Client: The site's lone aromatic residue is a phenylalanine, on a DUF2780 domain-containing protein from Nitrospira. We start from a 64-residue minibinder.

Target: MKYLSFVSGTVLLIASGVSGCANLPTSVVQDALANLVAQQHSIGPSQGKAALGSILNHAREKMPVGDFSTLNNALPALDTYLKEATDVKAVTGPIVDQAGLESAFAKVGLGPKMVPRITKTMSDFVGNSGGEAARSFFASLMK

Starting binder: QSEEERIYRTFLRMARRALGENLEDYENAEGEDREEALRRLESMRRFLEQPIALFEKYLAAKSQ

Backbone model:
Amino acid sequence: MKYLSFVSGTVLLIASGVSGCANLPTSVVQDALANLVAQQHSIGPSQGKAALGSILNHAREKMPVGDFSTLNNALPALDTYLKEATDVKAVTGPIVDQAGLESAFAKVGLGPKMVPRITKTMSDFVGNSGGEAARSFFASLMK
Amino acid sequence: QSEEERIYRTFLRMARRALGENLEDYENAEGEDREEALRRLESMRRFLEQPIALFEKYLAAKSQ
């Protein structure tokens, strides 16, 4: 557990020791859901980001703009996840149905059963803060 | 509570639950299944330990 101390001596430990009561870095907050998804489902962080981005791309196609904006406010890293899914070619066009979403998952090595599993993690993380339309959308993917 | 604080508390609850479930799997597992459960627990600690500690520190500071 101390391998970072051996490799870099001071760099990571100094960052940890100096940041005390300051606000958390934006990257740590942005990565939290993706890391939770990756660890809970035993997949890579990039796979987690791409899966979240694919689900969000599909949500953007299915949800009214105002309701999607409410979801965006509950997920500060939403744009990052959308970008990752496009960058890794999971998303190449609009995802209009669940078959398209499953195809996007397959492109990053995820089976179709991962759609409801990752959606559940995302739904639990967002809770009620994403609004009723988002909860209905997530529920449709977990049936 | 700010939206940022809510996100931190939600992450801590879900991360602790995931760690607890893996610890229970490890305690109940035998043989090869026990070794795999230990590897998953160690992976979770490796990737979740730092965010957990930082979020806990932030929340403790805000309560003062």
């Amino acid at each position: 557990m101390k391998y970072l101390s051996f490799v870099s001596g001071t760099v990571l430990l100094i960052a940890s020791g100096v940041s005390g009561c300051a606000n958390l870095p934006t990257s740590v907050v942005q990565d939290a859901l993706a890391n939770l998804v990756a660890q809970q489902h035993s997949i890579g962080p990039s796979q987690g980001k791409a899966a979240l981005g694919s689900i969000l791309n599909h949500a953007r196609e299915k949800m009214p703009v105002g309701d999607f904006s409410t979801l965006n406010n509950a997920l500060p890293a939403l744009d990052t996840y959308l970008k990752e899914a496009t960058d890794v070619k999971a998303v190449t066009g609009p995802i209009v149905d669940q078959a398209g979403l499953e195809s996007a998952f397959a492109k990053v090595g995820l089976g179709p059963k991962m759609v409801p599993r990752i959606t559940k993690t995302m739904s639990d993380f967002v809770g009620n803060s994403g609004g009723e339309a988002a909860r209905s959308f997530f529920a449709s993917l977990m049936k | 509570q700010s939206e940022e604080e809510r996100i931190y508390r939600t992450f801590l609850r879900m991360a602790r639950r995931a760690l607890g479930e893996n610890l229970e799997d490890y305690e109940n597992a035998e043989g090869e299944d026990r070794e795999e459960a230990l590897r998953r627990l160690e992976s979770m600690r490796r990737f979740l330990e730092q965010p957990i500690a930082l979020f806990e520190k932030y929340l403790a500071a805000k309560s003062q």

How do they meet?

Consultant: Every structure and binding outcome here is a computed prediction, not a measurement. That phenylalanine, target F125, meets I7, T10 and M14 on the binder's first helix. The second helix lies against target L24 and Q39.

Client: What about L to I at position 54, Y to Q at 58 and A to G at 61?

Consultant: The variant ranks worse. Binder L54 and Y58 both cover target L24 in the parent, so nonpolar cover may be lost, while glycine tends to loosen helices. No reliable pose emerges to confirm this.

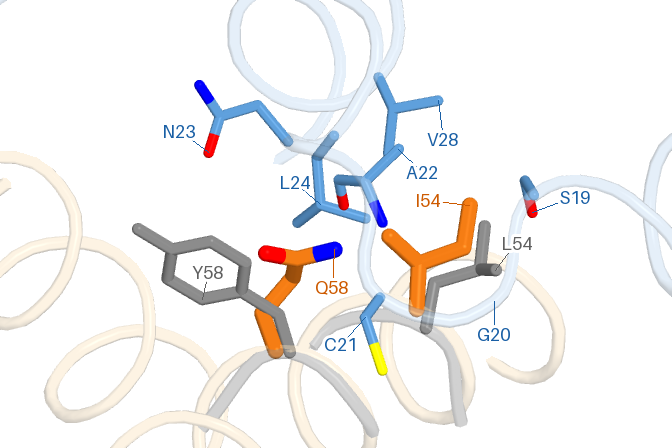
L to I at 54 and Y to Q at 58 near target L24, overlaid on the parent's pose, with old side chains gray, new ones orange and target residues blue. These views use one predicted model apiece and draw its polar contacts as dashes; the text counts only contacts that most of the models share.

Client: R to K at position 6, R to M at 45 and L to V at 54?

Consultant: It is predicted to bind more weakly. Binder R6 hydrogen-bonds to target S129 and L54 touches target L24. Both replacements have less reach, but the variant's placement is uncertain.

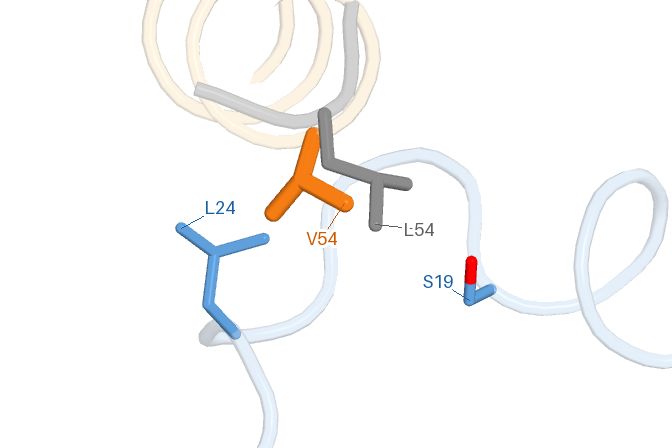
L to V at 54 near target S19 and L24, overlaid on the parent's pose.

Client: E to T at position 3, M to F at 14 and R to W at 45?

Consultant: This ranks far worse. Flexible binder M14 nestles against target L36, D124 and F125, where a rigid ring may fit poorly. With several substitutions and no dependable pose, that is conjecture.

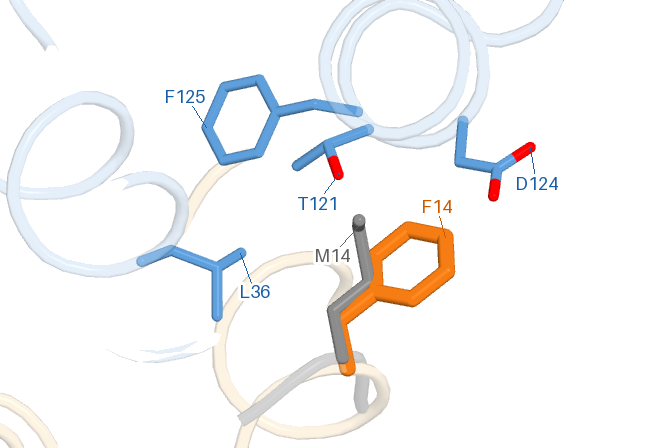
M to F at 14 near target L36, D124 and F125, overlaid on the parent's pose.

Client: F to Y at position 11, E to I at 49 and Q to W at 50?

Consultant: A weaker binder is expected. Of these binder residues, only F11 has steady contacts in the parent, with target A32 and L36. The variant's pose is too uncertain to assign blame.

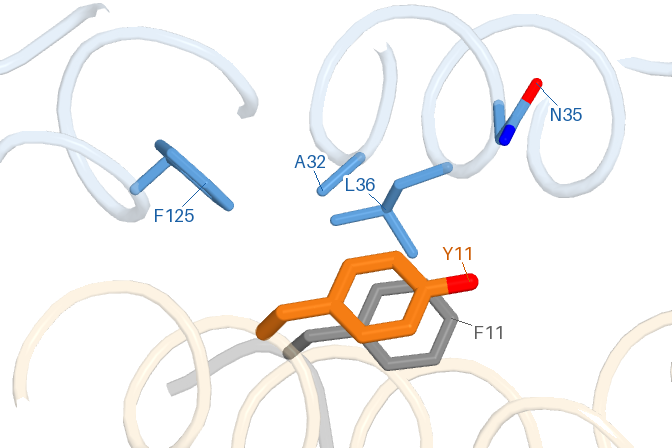
F to Y at 11 near target A32, N35 and L36.

Client: R to N at position 45, F to M at 47 and L to Q at 54?

Consultant: Together they are predicted to destabilize the complex. Binder F47 rests on target Q39, and L54 on target L24. Polar glutamine may suit that leucine poorly, though the new contacts are unresolved.

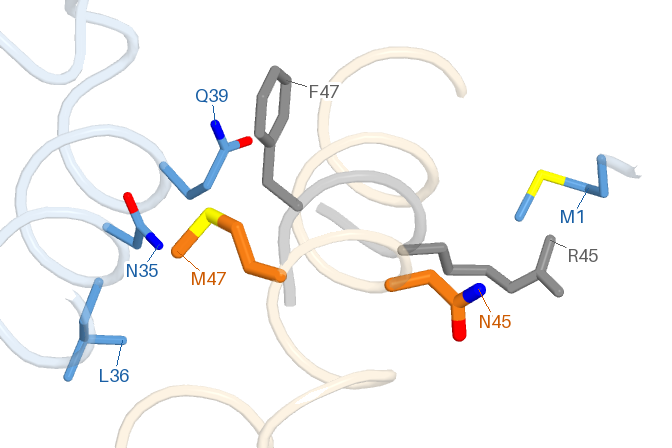
F to M at 47 and R to N at 45 near target N35 and Q39, overlaid on the parent's pose.

Client: R to L at position 13, S to L at 43 and F to Y at 55?

Consultant: Binding is predicted to be much weaker. Leucine cannot make binder S43's hydrogen bond to target Q39, and F55 gains a hydroxyl beside nonpolar target L24, V28 and A32. Either could matter; no trustworthy pose results.

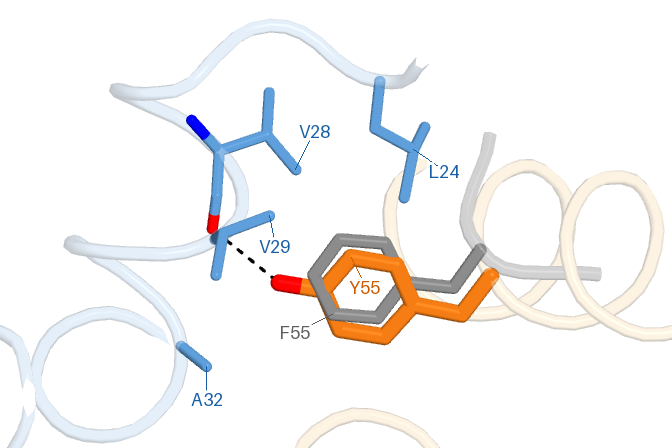
F to Y at 55 near target L24, V28 and A32.

Client: R to Q at position 6 alone?

Consultant: That is predicted to be harmful, and the binder has no clear placement. Arginine's length and hydrogen-bond donors probably help it reach target S129.

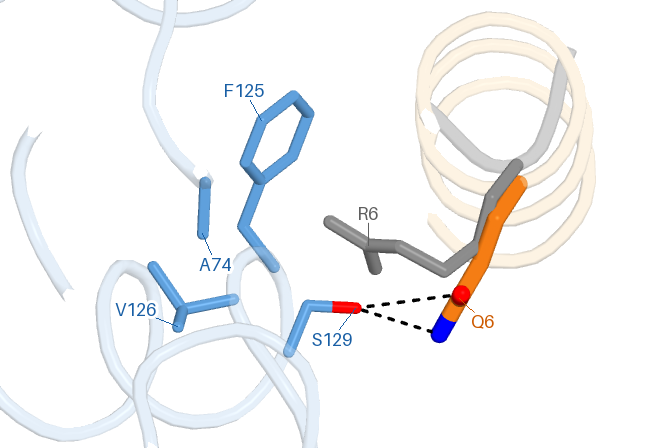
R to Q at 6 near target A74 and S129.

Client: R to K at position 40?

Consultant: It ranks better and becomes the parent. The arginine only grazes target S42, whereas binder K40 makes backbone-involving hydrogen bonds with target Q39 and Q40. The pose shifts: binder S43 loses its bond to Q39, and F47 moves to target N35, A38 and P45. The slimmer lysine tip may permit this seating.

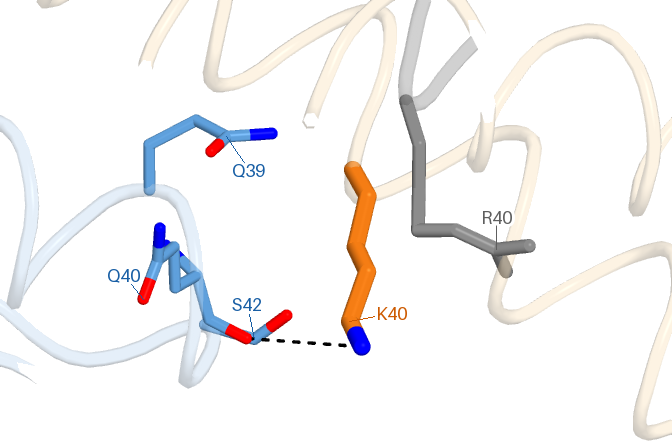
R to K at 40 near target Q39, Q40 and S42.

Client: F to Y at position 11, N to H at 22 and Q to E at 50?

Consultant: This variant ranks worse. Binder Y11 keeps the contacts with target A32 and L36, H22 bonds to target Q39's backbone, and E50 touches target I14. But the pose shifts, costing binder K40 its bond to Q39, and F47 its packing on target A38 and P45.

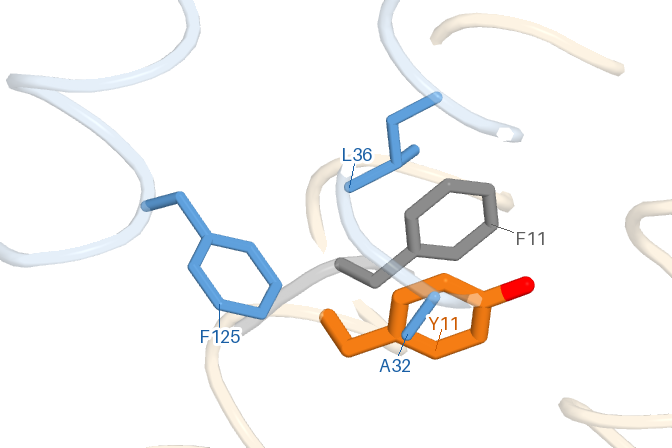
F to Y at 11 near target A32, L36 and F125.

Client: E to P at position 3, N to H at 22 and L to I at 54?

Consultant: Weaker binding is predicted. Binder P3 loses a marginal contact, and I54 only brushes target L24 and P25, which leucine packs against. In the shifted pose, binder H22 again gains a bond to target Q39 while K40 loses one.

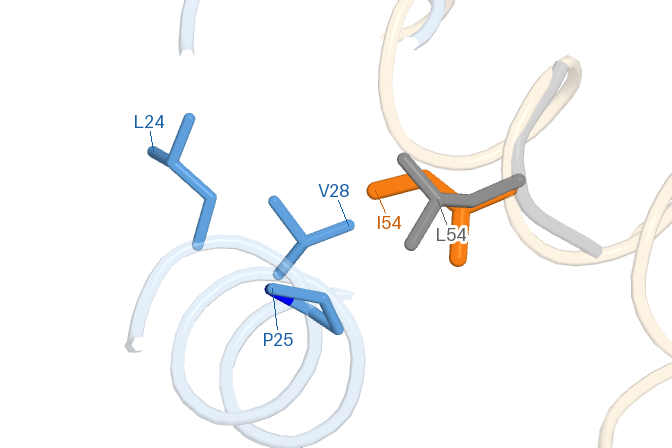
L to I at 54 near target L24, P25 and V28, with the parent overlaid on the new pose.

Client: N to H at position 22 by itself?

Consultant: It is predicted to be harmful. Asparagine hardly reaches target Q39; histidine bonds to its backbone and touches target Q40. Yet binder K40 loses its bond to Q39, and F47 lets go of target N35. The trade seems unfavorable, and may contribute in both earlier histidine variants.

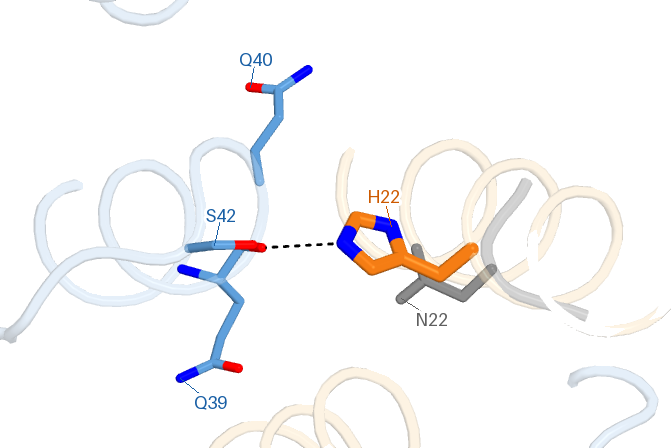
N to H at 22 near target Q39 and Q40, with the parent overlaid on the new pose.

Client: E to A at position 4?

Consultant: The result is expected to be a weaker binder. Alanine adds contact with target V29 where glutamate has nothing steady, but the binder shifts, losing K40's bond to target Q39 and F47's to target N35. A local gain apparently cannot offset that.

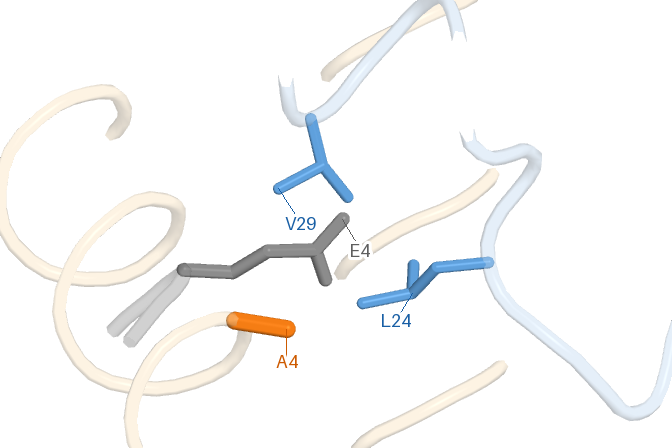
E to A at 4 near target L24 and V29.

Client: G to E at position 20?

Consultant: It ranks worse. Neither residue has a steady target contact, yet binder F47 loses target N35 and A38. Glycine may allow a backbone shape that glutamate resists; the contacts do not reveal the cause.

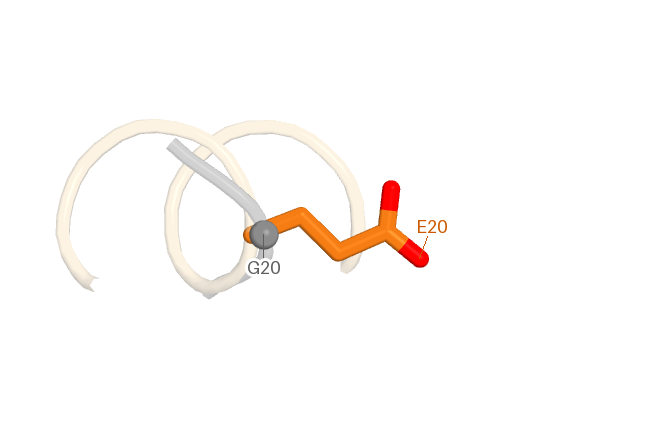
G to E at 20, with the parent overlaid on the new pose and no target residue close enough to draw.

Client: R to Q at position 17, F to Y at 47 and Y to F at 58?

Consultant: The set is predicted to destabilize the complex. Neutral binder Q17 loses arginine's salt bridge with target D124. As the pose shifts, binder Y47 leaves target N35, A38 and P45 for Q39, and F58 keeps target L24 but loses A22. Any of these could contribute.

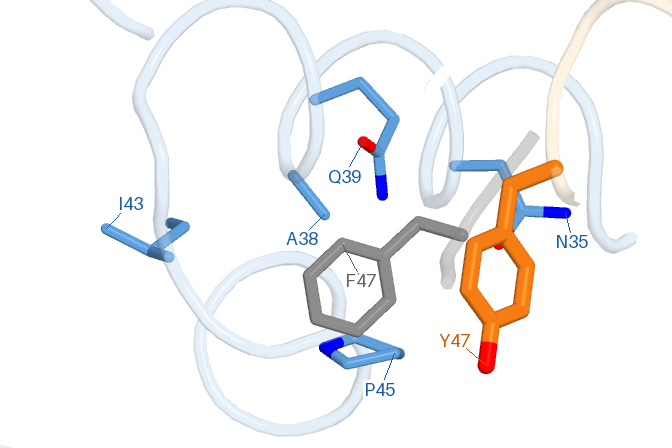
F to Y at 47 near target N35, A38, Q39 and P45.

Client: Y to M at position 8, F to Y at 11 and F to T at 47?

Consultant: This variant is predicted to bind much more tightly and becomes the parent. Binder M8 keeps target V29 and trades L24 for P25. Binder Y11 retains target A32 and L36 and adds a hydrogen bond to N35, while small, polar T47 leaves N35 and bonds to target Q39. Binder K40's bond to Q39 disappears, so it is evidently dispensable here.

Both earlier Y11 variants rank worse and keep F47, so removing that ring may free target N35 for the tyrosine. No variant isolates these substitutions, however, so they share the credit.

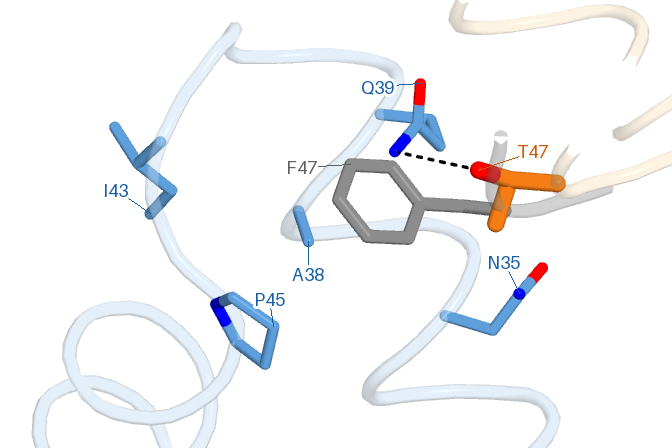
F to T at 47 near target N35, A38 and Q39.

Client: E to S at position 4, M to V at 8 and K to Q at 40?

Consultant: It ranks far worse. Binder E4 now packs against target L24, and M8 against P25 and V29; their shorter replacements only skim that patch. Binder position 40 has little contact either way. The pose shifts and binder P51 loses target V28, suggesting that this nonpolar surface needs longer side chains.

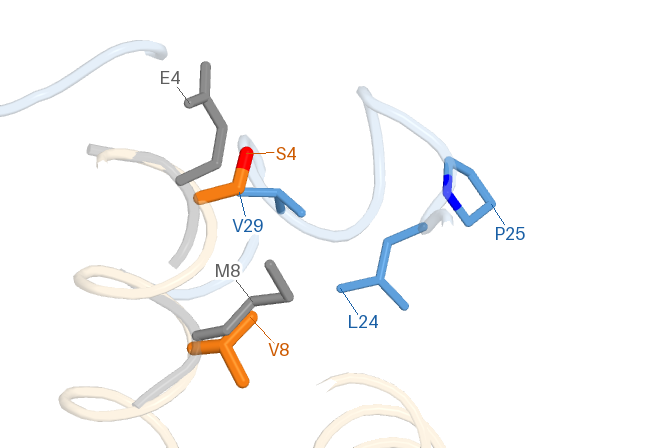
M to V at 8 and E to S at 4 near target L24, P25 and V29.

Client: Which design comes out best?

Consultant: The one carrying Y to M at position 8, F to Y at 11, R to K at 40 and F to T at 47. It ranks far better than the start, with a confidently predicted interface.

Final binder: QSEEERIMRTYLRMARRALGENLEDYENAEGEDREEALRKLESMRRTLEQPIALFEKYLAAKSQ

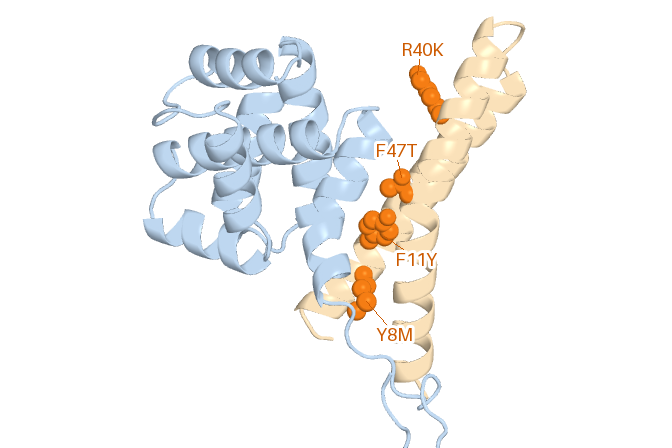
The final complex, with the target pale blue, the binder pale orange and side chains that differ from the start as orange spheres.

Client: What does this target want from a binder?

Consultant: The predictions favor nonpolar cover with well-placed hydrogen bonds. Binder I7, T10 and M14 pack around target F125, while M8, P51, L54, F55 and Y58 cover the patch formed by target L24, P25, V28 and V29. For polar contacts, they favor binder R6 reaching target S129, and Y11 together with T47 bonding to target N35 and Q39.

In the parents tested, they disfavor binder Q6, A4, E20 and H22 individually. Evidence against a ring at binder position 14, a hydroxyl at 55 or a shorter side chain at 8 comes only from combined substitutions. Above all, avoid adding a contact at the expense of the rest of the interface.